# Designing a nanobody against an ArsD family protein

The target is a protein from Finegoldia that belongs to the ArsD family of arsenic metallochaperones. The binding site is a largely helical surface where aromatic and aliphatic side chains lie among basic and polar ones.

Target sequence: MKMMIFENKVDENNLFENEMDNRNSVMLSFFLQKLRTKKIVVDRFKLNKNPEMFEQHGITQRIDDGMKLPITIVDGKIVLSGRYPKSYEILDFLHIDRNIFNQAYVNDKRKF

Starting nanobody: QVQLVESGGGLVQAGASLRLSCAASGSFSISDSIEVGWYRQAPGKQRELVAAIEAEDVLINYADSVKGRFTISRDRAKNMVYLQMNSLKPEDTAVYYCNFKYVRGGRVAESWGQGTQVTVSS

The predicted pose of the binder on its target:
């Protein structure tokens, strides 16, 4: 199963309009990093960084037709548009058990 | 910014219960966190995850060693995180730390409490 998330660019000059998307993007990165420890990879593409991927997967046409970013695709099918998926939705779309992150050990170098 | 204060630790006999509390103060709410959790560190061991609640309260993770005995919870209105520890074993002896993960400056930041000692005698 392959998940791809196509995302809007971040407009640094207009952070208030993008504040919730910026937070959601960071939250997504945090969760996807946890998924990588389980050898599960989710690809992310931004409009200003990966325009070829938007064309290749027909996303540009979908946006022109009124679909809103972010757009989530699993195995070539759009499963979500107009918002970022929640962590549990990512697991559900990928048919992964919600208990996958039962971790007993964390290496932490933070000082107190 | 965010200050975390744990309480509720102590010396108890095996089989007893304890409830740890973590109060968050300052300008940050636990409702804005990515994840809140409890970690512990026994002497000579690395710090390990005990329990964590993700932002949507749907994904709750426990270490295998505490499943069925410990329960993590939070009270968003009171800005509190709790760890109910039942059927305590000597192996649960550790310093327990509250942890908040949140977004700051476009990346994940975290805050830790000072820790509270839990000692379980046989």
């Amino acid at each position: 199963m392959k998940m791809m998330i196509f995302e809007n660019k971040v407009d640094e000059n207009n952070l208030f309009e993008n504040e919730m998307d910026n937070r959601n993007s960071v939250m997504l990165s945090f969760f996807l990093q946890k998924l990588r420890t389980k050898k599960i990879v989710v690809d992310r593409f931004k409009l200003n960084k990966n325009p070829e991927m938007f064309e290749q997967h027909g996303i540009t046409q979908r946006i022109d037709d009124g679909m809103k970013l972010p757009i989530t695709i699993v195995d070539g099918k759009i499963v979500l548009s107009g918002r970022y998926p929640k962590s549990y939705e990512i697991l559900d779309f990928l048919h992964i058990d919600r208990n996958i992150f039962n971790q007993a050990y964390v290496n932490d170098k933070r000082k107190f | 910014q965010v200050q975390l204060v744990e309480s509720g630790g102590g010396l108890v006999q095996a089989g007893a219960s304890l409830r740890l509390s973590c109060a968050a103060s300052g300008s940050f709410s636990i409702s804005d966190s990515i994840e809140v959790g409890w970690y512990r560190q026994a002497p000579g061991k690395q710090r390990e995850l005990v329990a964590a609640i993700e932002a949507e309260d749907v994904l709750i993770n426990y270490a295998d060693s505490v499943k069925g005995r410990f329960t993590i919870s939070r009270d968003r209105a009171k800005n509190m995180v709790y760890l109910q520890m039942n059927s305590l074993k000597p192996e649960d002896t550790a310093v327990y730390y509250c942890n908040f993960k949140y977004v700051r400056g476009g990346r994940v930041a975290e805050s830790w409490g000072q820790g509270t000692q839990v000692t379980v005698s046989s």

Numbering runs sequentially along each chain and follows no antibody scheme. All structures and outcomes here are computed predictions, untested by experiment. Substitutions are in the binder, and each variant is made from the best design so far and compared with it.

## The binding loops across the helical face

Problem: Does I34V, in CDR1, leave predicted affinity intact?

Solution: No, predicted affinity drops. Valine touches the target's Met27 and Phe30, as isoleucine does, but the binder shifts and its Glu56 loses a salt bridge to the target's Lys86. The extra carbon of isoleucine may help set the binder's position.

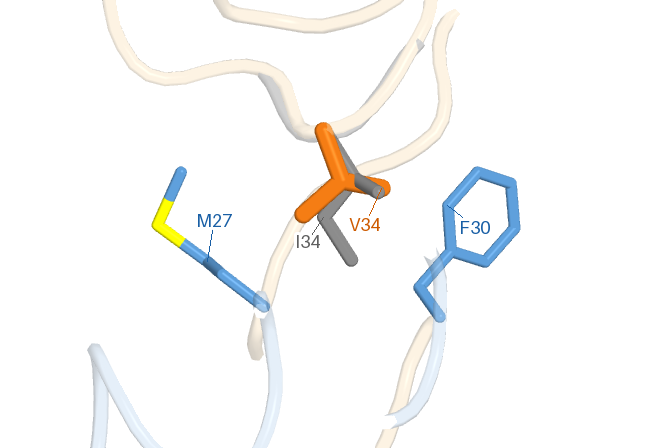
I34V beside Met27 and Phe30, with the old side chain in gray, the new one in orange and target residues in blue. Throughout, dashed lines are the polar contacts of just the one model drawn; the text follows the consensus of the predictions, so the two can differ.

Problem: Indicate whether D32H, E54I and L59Y together raise, lower or preserve predicted binding.

Solution: They lower it sharply, and no reliable binding mode is modelled. Originally, the backbone of Asp32 hydrogen-bonds to the target's Arg23, Glu54 bonds to its Ser87, and Leu59 nestles among its Phe31, Ser87, Tyr88, Leu91 and Arg98. The damage cannot be assigned to one substitution.

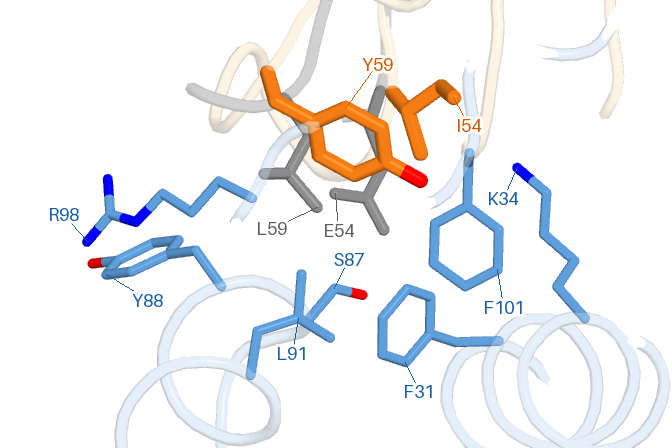
L59Y and E54I laid onto the earlier pose, near the target's Phe31, Ser87 and Tyr88.

Problem: Is the S31W, I34Y, G106I variant predicted to bind worse than the best design so far?

Solution: Yes, far worse, with no dependable placement on the target. Ser31 and Gly106 only graze the target, while Ile34 rests on its Met27 and Phe30. All the replacements add bulk, so crowding is a plausible cause.

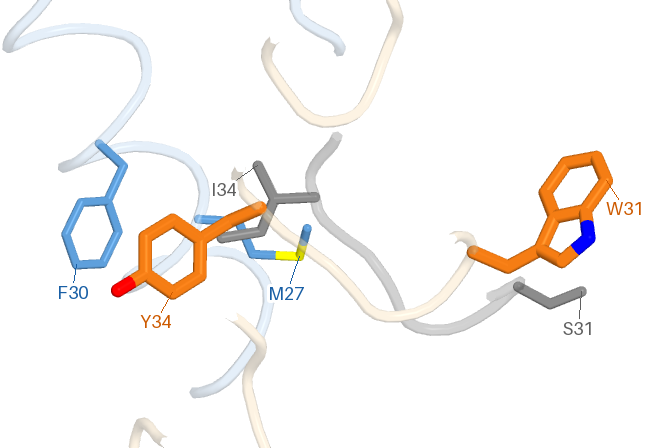
I34Y and S31W, with the target's Met27 and Phe30.

Problem: What do V58I and G106L do to the modelled strength of the complex?

Solution: They strengthen it, and both are carried forward. In CDR2, Ile58 keeps valine's contacts with the target's Tyr88 and Arg98. In CDR3, where glycine merely brushes the target's Val26, Leu106 reaches its Leu15 and Asn22. Added nonpolar contact probably helps, though the binder also shifts and neither substitution is tested alone.

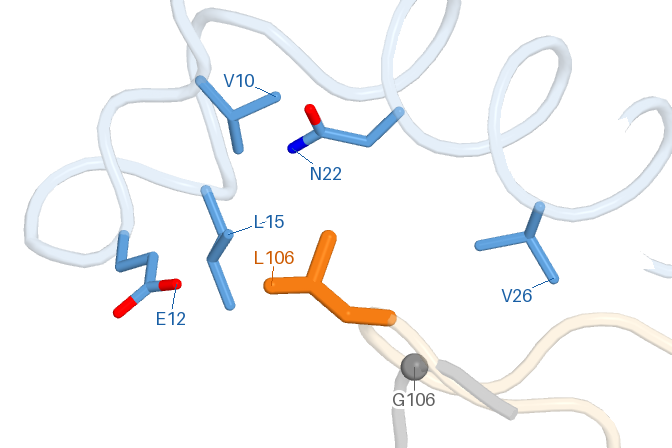
G106L near the target's Leu15, Asn22 and Val26.

## CDR2 and the surface from Lys86 to Asn102

Problem: Say what L59R does to predicted affinity for the target.

Solution: It lowers it greatly, leaving no credible modelled complex. Leu59 occupies the largely hydrophobic patch formed by the target's Phe31, Tyr88 and Leu91. Arginine would bring a long, charged side chain into that patch, near the target's own Arg98, which is probably costly.

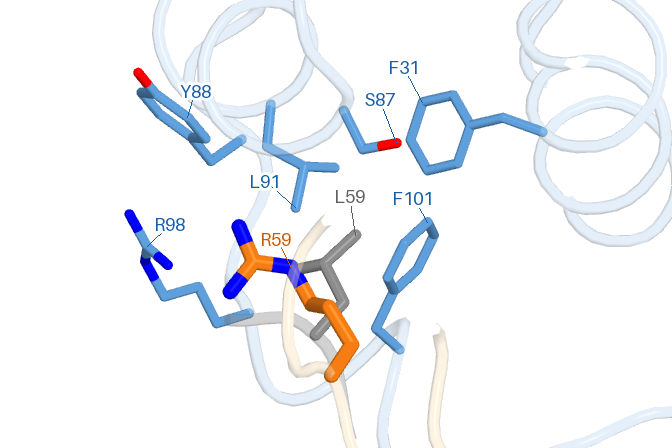
L59R among the target's Phe31, Tyr88, Leu91 and Arg98.

Problem: Would the E54K variant be expected to bind better or worse than the best design so far?

Solution: Much worse, and its placement is uncertain. Glu54 hydrogen-bonds to the target's Ser87, with the target's Lys34 nearby. Reversing the charge likely introduces repulsion from this basic surface.

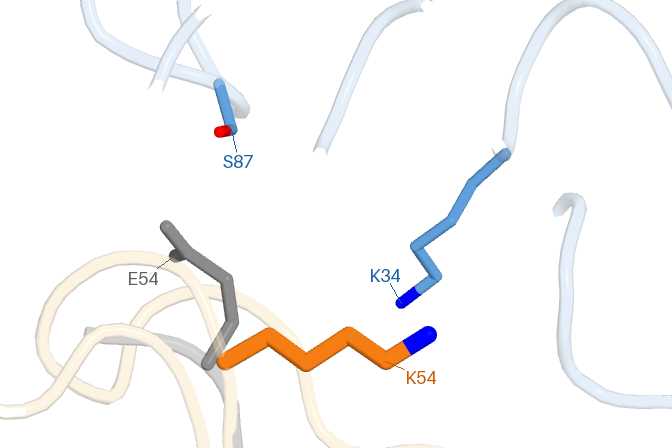
E54K laid onto the earlier pose, with the target's Lys34 and Ser87.

Problem: Does I60T leave predicted affinity intact?

Solution: No, predicted affinity increases, and Thr60 is kept. Ile60 has no consistent target contact, whereas threonine hydrogen-bonds to the target's Asn102 through both backbone and side chain. The binder's Tyr62 and Lys67 also gain bonds to Asn102, although its Asp64 loses one to the backbone of the target's Ala104. A small hydroxyl-bearing residue seems to suit this polar edge.

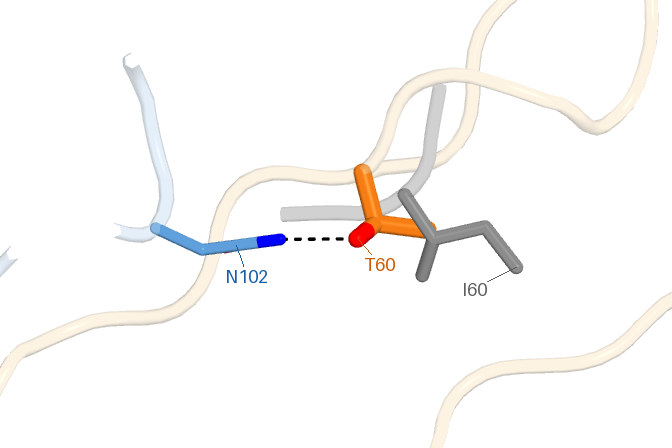
I60T beside the target's Asn102.

Problem: Indicate whether E56D raises, lowers or preserves predicted binding.

Solution: It lowers it. Glu56 lies against the target's Lys86 and Tyr88 and forms a salt bridge with the lysine. Here the shorter aspartate stays on Tyr88 and bonds to its backbone, but lets go of Lys86. A new bridge from the binder's Glu54 to the target's Lys34 apparently fails to compensate.

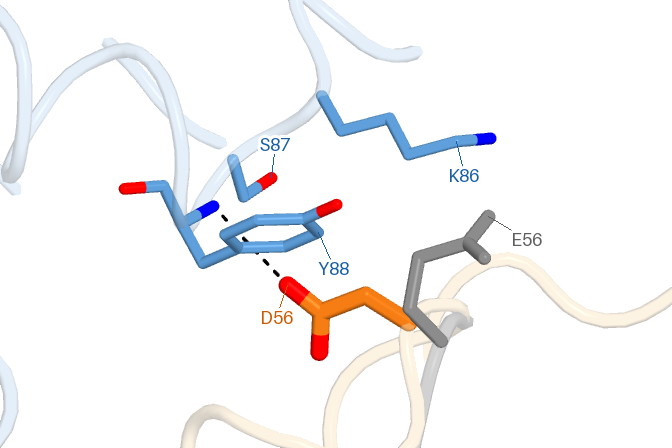
E56D with the target's Lys86, Ser87 and Tyr88.

Problem: Is the I58L, K101T variant predicted to bind worse than the best design so far?

Solution: Yes, considerably worse. Thr101 in CDR3 retains lysine's contact with the target's Phe30. Leu58, however, leaves the target's Tyr88 and only skims its Arg98, and the binder's Glu56 and Leu59 also lose Tyr88. This suggests that branching near the backbone matters at position 58, though K101T may contribute.

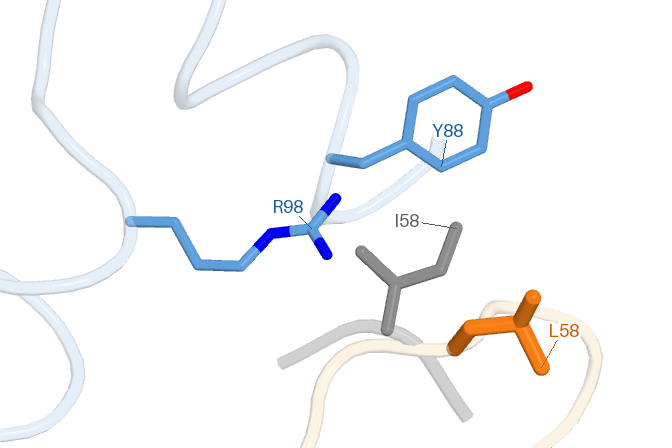
I58L with the target's Tyr88 and Arg98.

Problem: What do L59Y and T60K do to the modelled strength of the complex?

Solution: They weaken it greatly. Tyr59 meets the target's Phe31, Lys34 and Phe101 but gives up leucine's contacts with Tyr88 and Leu91, while Lys60 loses threonine's bonds to the target's Asn102. The binder moves and its bridge to Lys86 breaks. Either substitution could be responsible.

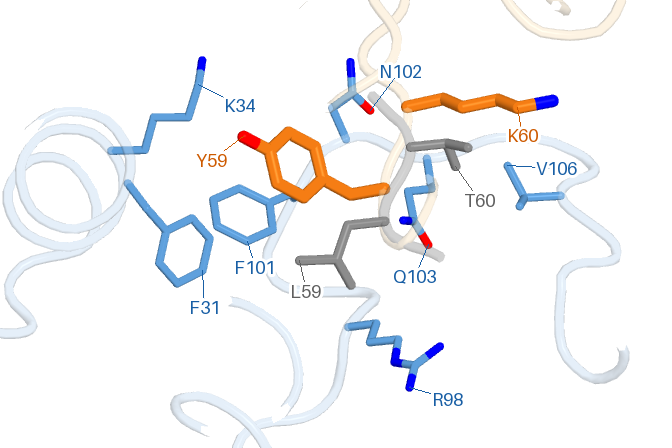
L59Y and T60K near the target's Phe31, Lys34, Phe101 and Asn102.

## The Arg23 and Lys86 flanks

Problem: Say what D32E, in CDR1, does to predicted affinity.

Solution: It leaves it essentially unchanged, and Asp32 stays. Both residues hydrogen-bond to the target's Arg23 through their backbone, which probably explains why side-chain length matters little.

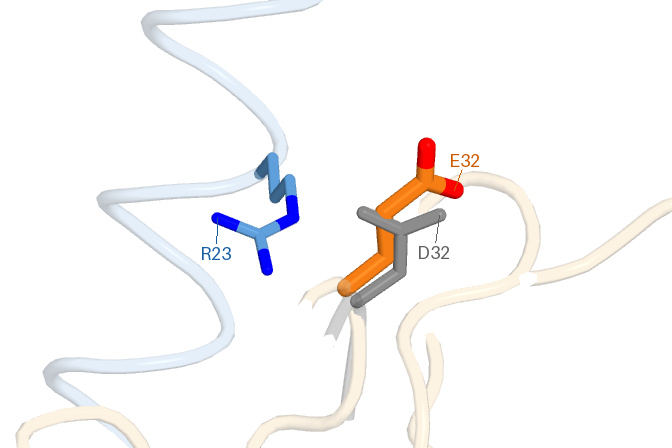
D32E beside the target's Arg23.

Problem: Would the E56D, I58V variant be expected to bind better or worse than the best design so far?

Solution: Worse. Asp56 again trades the target's Lys86 for the backbone of its Tyr88. Val58 keeps Tyr88 but loses Arg98, and the binder's Lys67 leaves the target's Asn102. Since E56D alone already lowers predicted binding, valine's share is unclear.

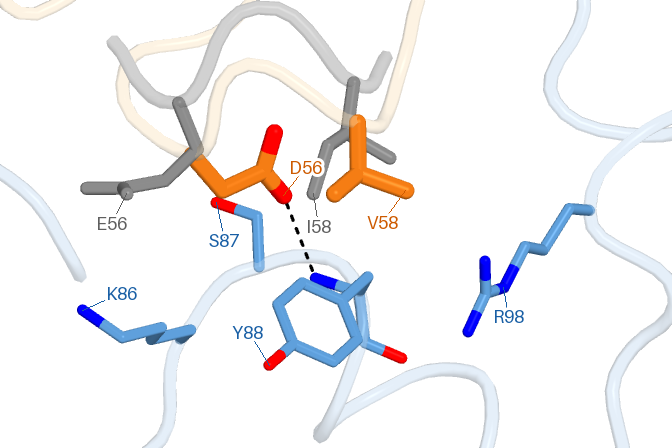
E56D and I58V with the target's Lys86, Tyr88 and Arg98.

Problem: Do A55I, V103A and L106R leave predicted affinity intact?

Solution: No, predicted affinity falls steeply. Ile55 loses alanine's faint contact with the target's Met27, and Ala103 still touches its Arg23 and Val26. Arg106 exchanges the target's Leu15 and Asn22 for Val10 and a salt bridge to Glu12. The binder shifts, loosening CDR2 contacts with the target's Lys86, Tyr88 and Arg98, which may outweigh the new bridge.

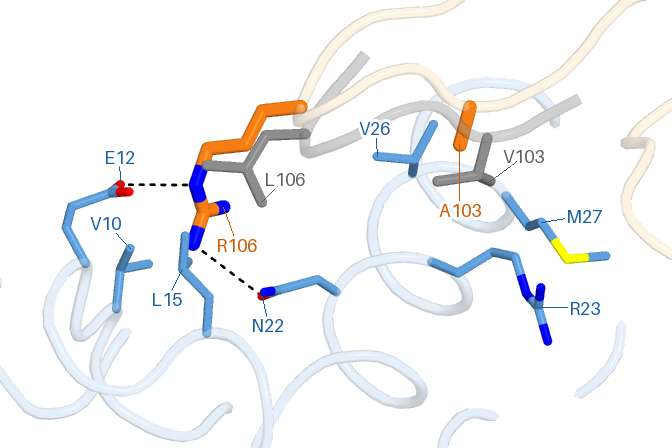
L106R and V103A near the target's Val10, Glu12, Arg23 and Val26.

## The hydrophobic center and its surroundings

Problem: Indicate whether E54Q and L59W raise, lower or preserve predicted binding.

Solution: They lower it substantially. Gln54, like Glu54 in the best design so far, hardly reaches the target's Ser87. Trp59 settles on the target's Phe31, Lys34 and Phe101, away from Tyr88 and Leu91. The displaced binder loses its salt bridges to Lys34 and Lys86, despite gaining one to Arg23. The ring may be too large, though the lost charge could also matter.

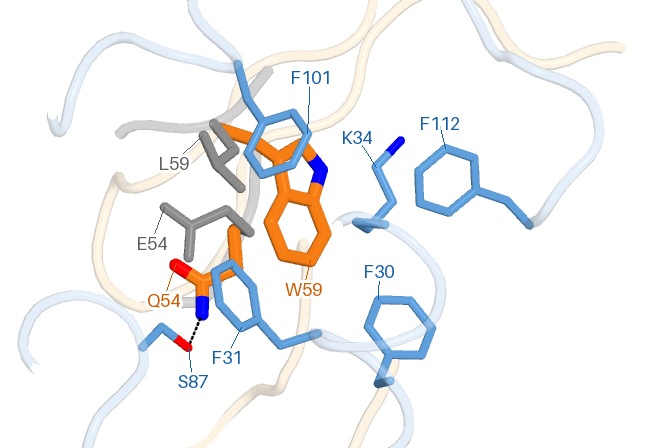
L59W and E54Q near the target's Phe31, Lys34, Ser87 and Phe101, with the old binder laid onto the new pose.

Problem: Is the I34L, E54A, L59Y variant predicted to bind worse than the best design so far?

Solution: Yes, it is worse. Leu34 preserves contact with the target's Met27 and Phe30, and Ala54 makes no lasting contact. Tyr59 sits against the target's Lys34 and Phe101, outside leucine's patch, and the binder's Glu56 again loses Lys86 as the pose moves. Aromatic rings at position 59 appear to fit poorly, although none is tested alone.

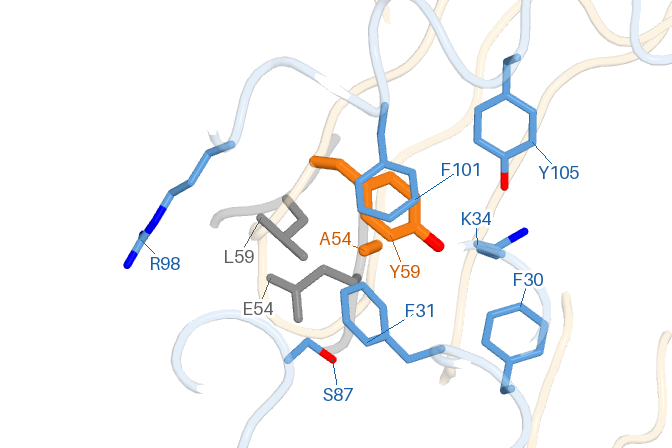
L59Y and E54A near the target's Phe31, Lys34, Ser87 and Phe101.

Problem: What do T60I, L106G and R107V do to the modelled strength of the complex?

Solution: They weaken it. Ile60 forfeits threonine's hydrogen bonds to the target's Asn102, and Gly106 gives up leucine's contacts with its Leu15 and Asn22. Val107, like arginine, scarcely touches the target's Val26. The two reversions to starting residues are the likelier causes.

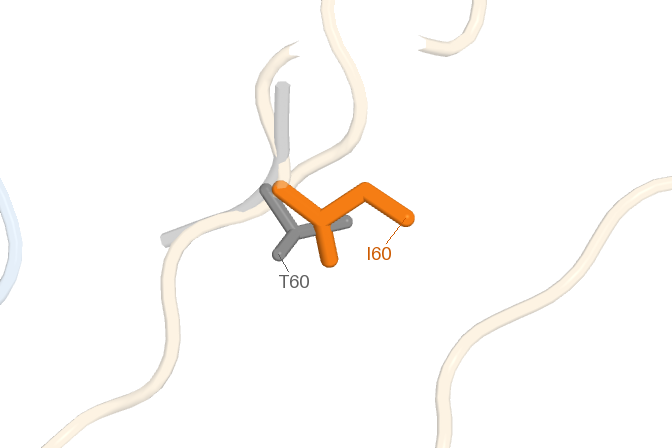
T60I, with the old binder laid onto the new pose and no target residue close enough to be drawn.

Problem: Say what V103D, in CDR3, does to predicted affinity.

Solution: It lowers it. Aspartate touches the target's Arg23 and Val26 just as valine does, so the contacts alone do not explain the drop. It forms no salt bridge with Arg23, and burying an unpaired charge against Val26 may be the cost.

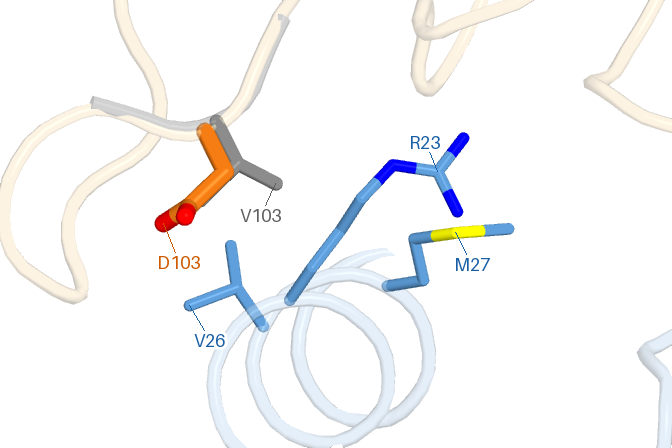
V103D with the target's Arg23, Val26 and Met27.

Problem: Would the I34G, E56M variant be expected to bind better or worse than the best design so far?

Solution: Far worse. Gly34 loses the target's Phe30 and only brushes its Met27. Met56 reaches the target's Met27, Leu28, Lys86 and Ser87 but cannot form a salt bridge. The binder shifts, and its positions 58, 59 and 60 each lose contact, so methionine's new packing seems a poor exchange.

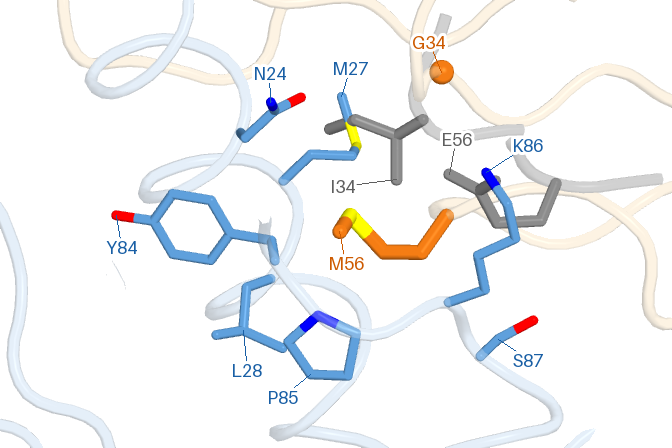
E56M and I34G near the target's Met27, Leu28, Lys86 and Ser87, with the old binder laid onto the new pose.

Problem: Do E54D, E56D and L59I leave predicted affinity intact?

Solution: No, predicted affinity rises, and all three are kept. Asp54 stays acidic and, like glutamate, just grazes the target's Ser87. Ile59 keeps the target's Phe31, Ser87, Tyr88 and Leu91 while exchanging Arg98 for Phe101. Asp56 now retains the salt bridge to the target's Lys86, so its effect appears to depend on its neighbors. No single substitution can be credited.

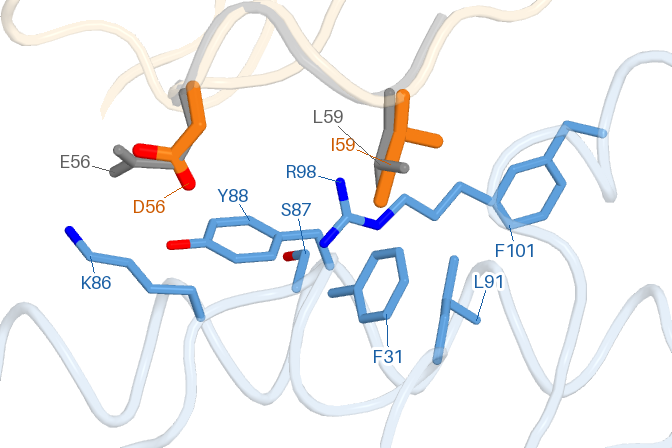
L59I and E56D with the target's Phe31, Lys86, Tyr88, Leu91 and Phe101.

## The whole interface

The best design overall carries E54D, E56D, V58I, L59I, I60T and G106L. It is predicted to bind far better than the starting nanobody, with a confidently modelled interface.

Final sequence: QVQLVESGGGLVQAGASLRLSCAASGSFSISDSIEVGWYRQAPGKQRELVAAIDADDIITNYADSVKGRFTISRDRAKNMVYLQMNSLKPEDTAVYYCNFKYVRGLRVAESWGQGTQVTVSS

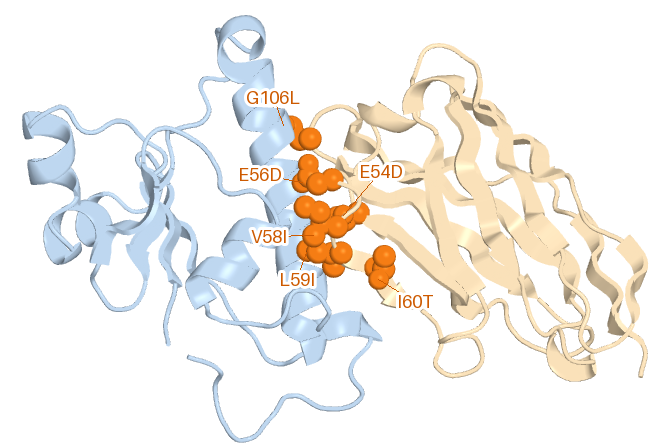
The final complex, with the target in pale blue, the binder in pale orange and the changed side chains as orange spheres.

The predictions favor a branched aliphatic side chain at binder position 59, against the target's Phe31, Tyr88 and Leu91, with Ile58 beside it on Tyr88 and Arg98. They favor acids at binder positions 35, 54 and 56, with Glu35 paired to the target's Lys34 and residue 56 able to reach its Lys86. Thr60 supplies hydrogen bonds to the target's Asn102. Along the target's helix from Asn22 to Phe30, they favor nonpolar binder residues: Ile34, Val103 and Leu106. Position 32 accepts either acid.

They disfavor arginine at binder position 59, lysine at 54, aspartate at 103 and a smaller side chain at 34. Aromatic rings at 59 and leucine at 58 also look unfavorable, though only combined substitutions test them. New peripheral contacts appear to be worth little when they pull CDR2 away from the target's Lys86 and Tyr88.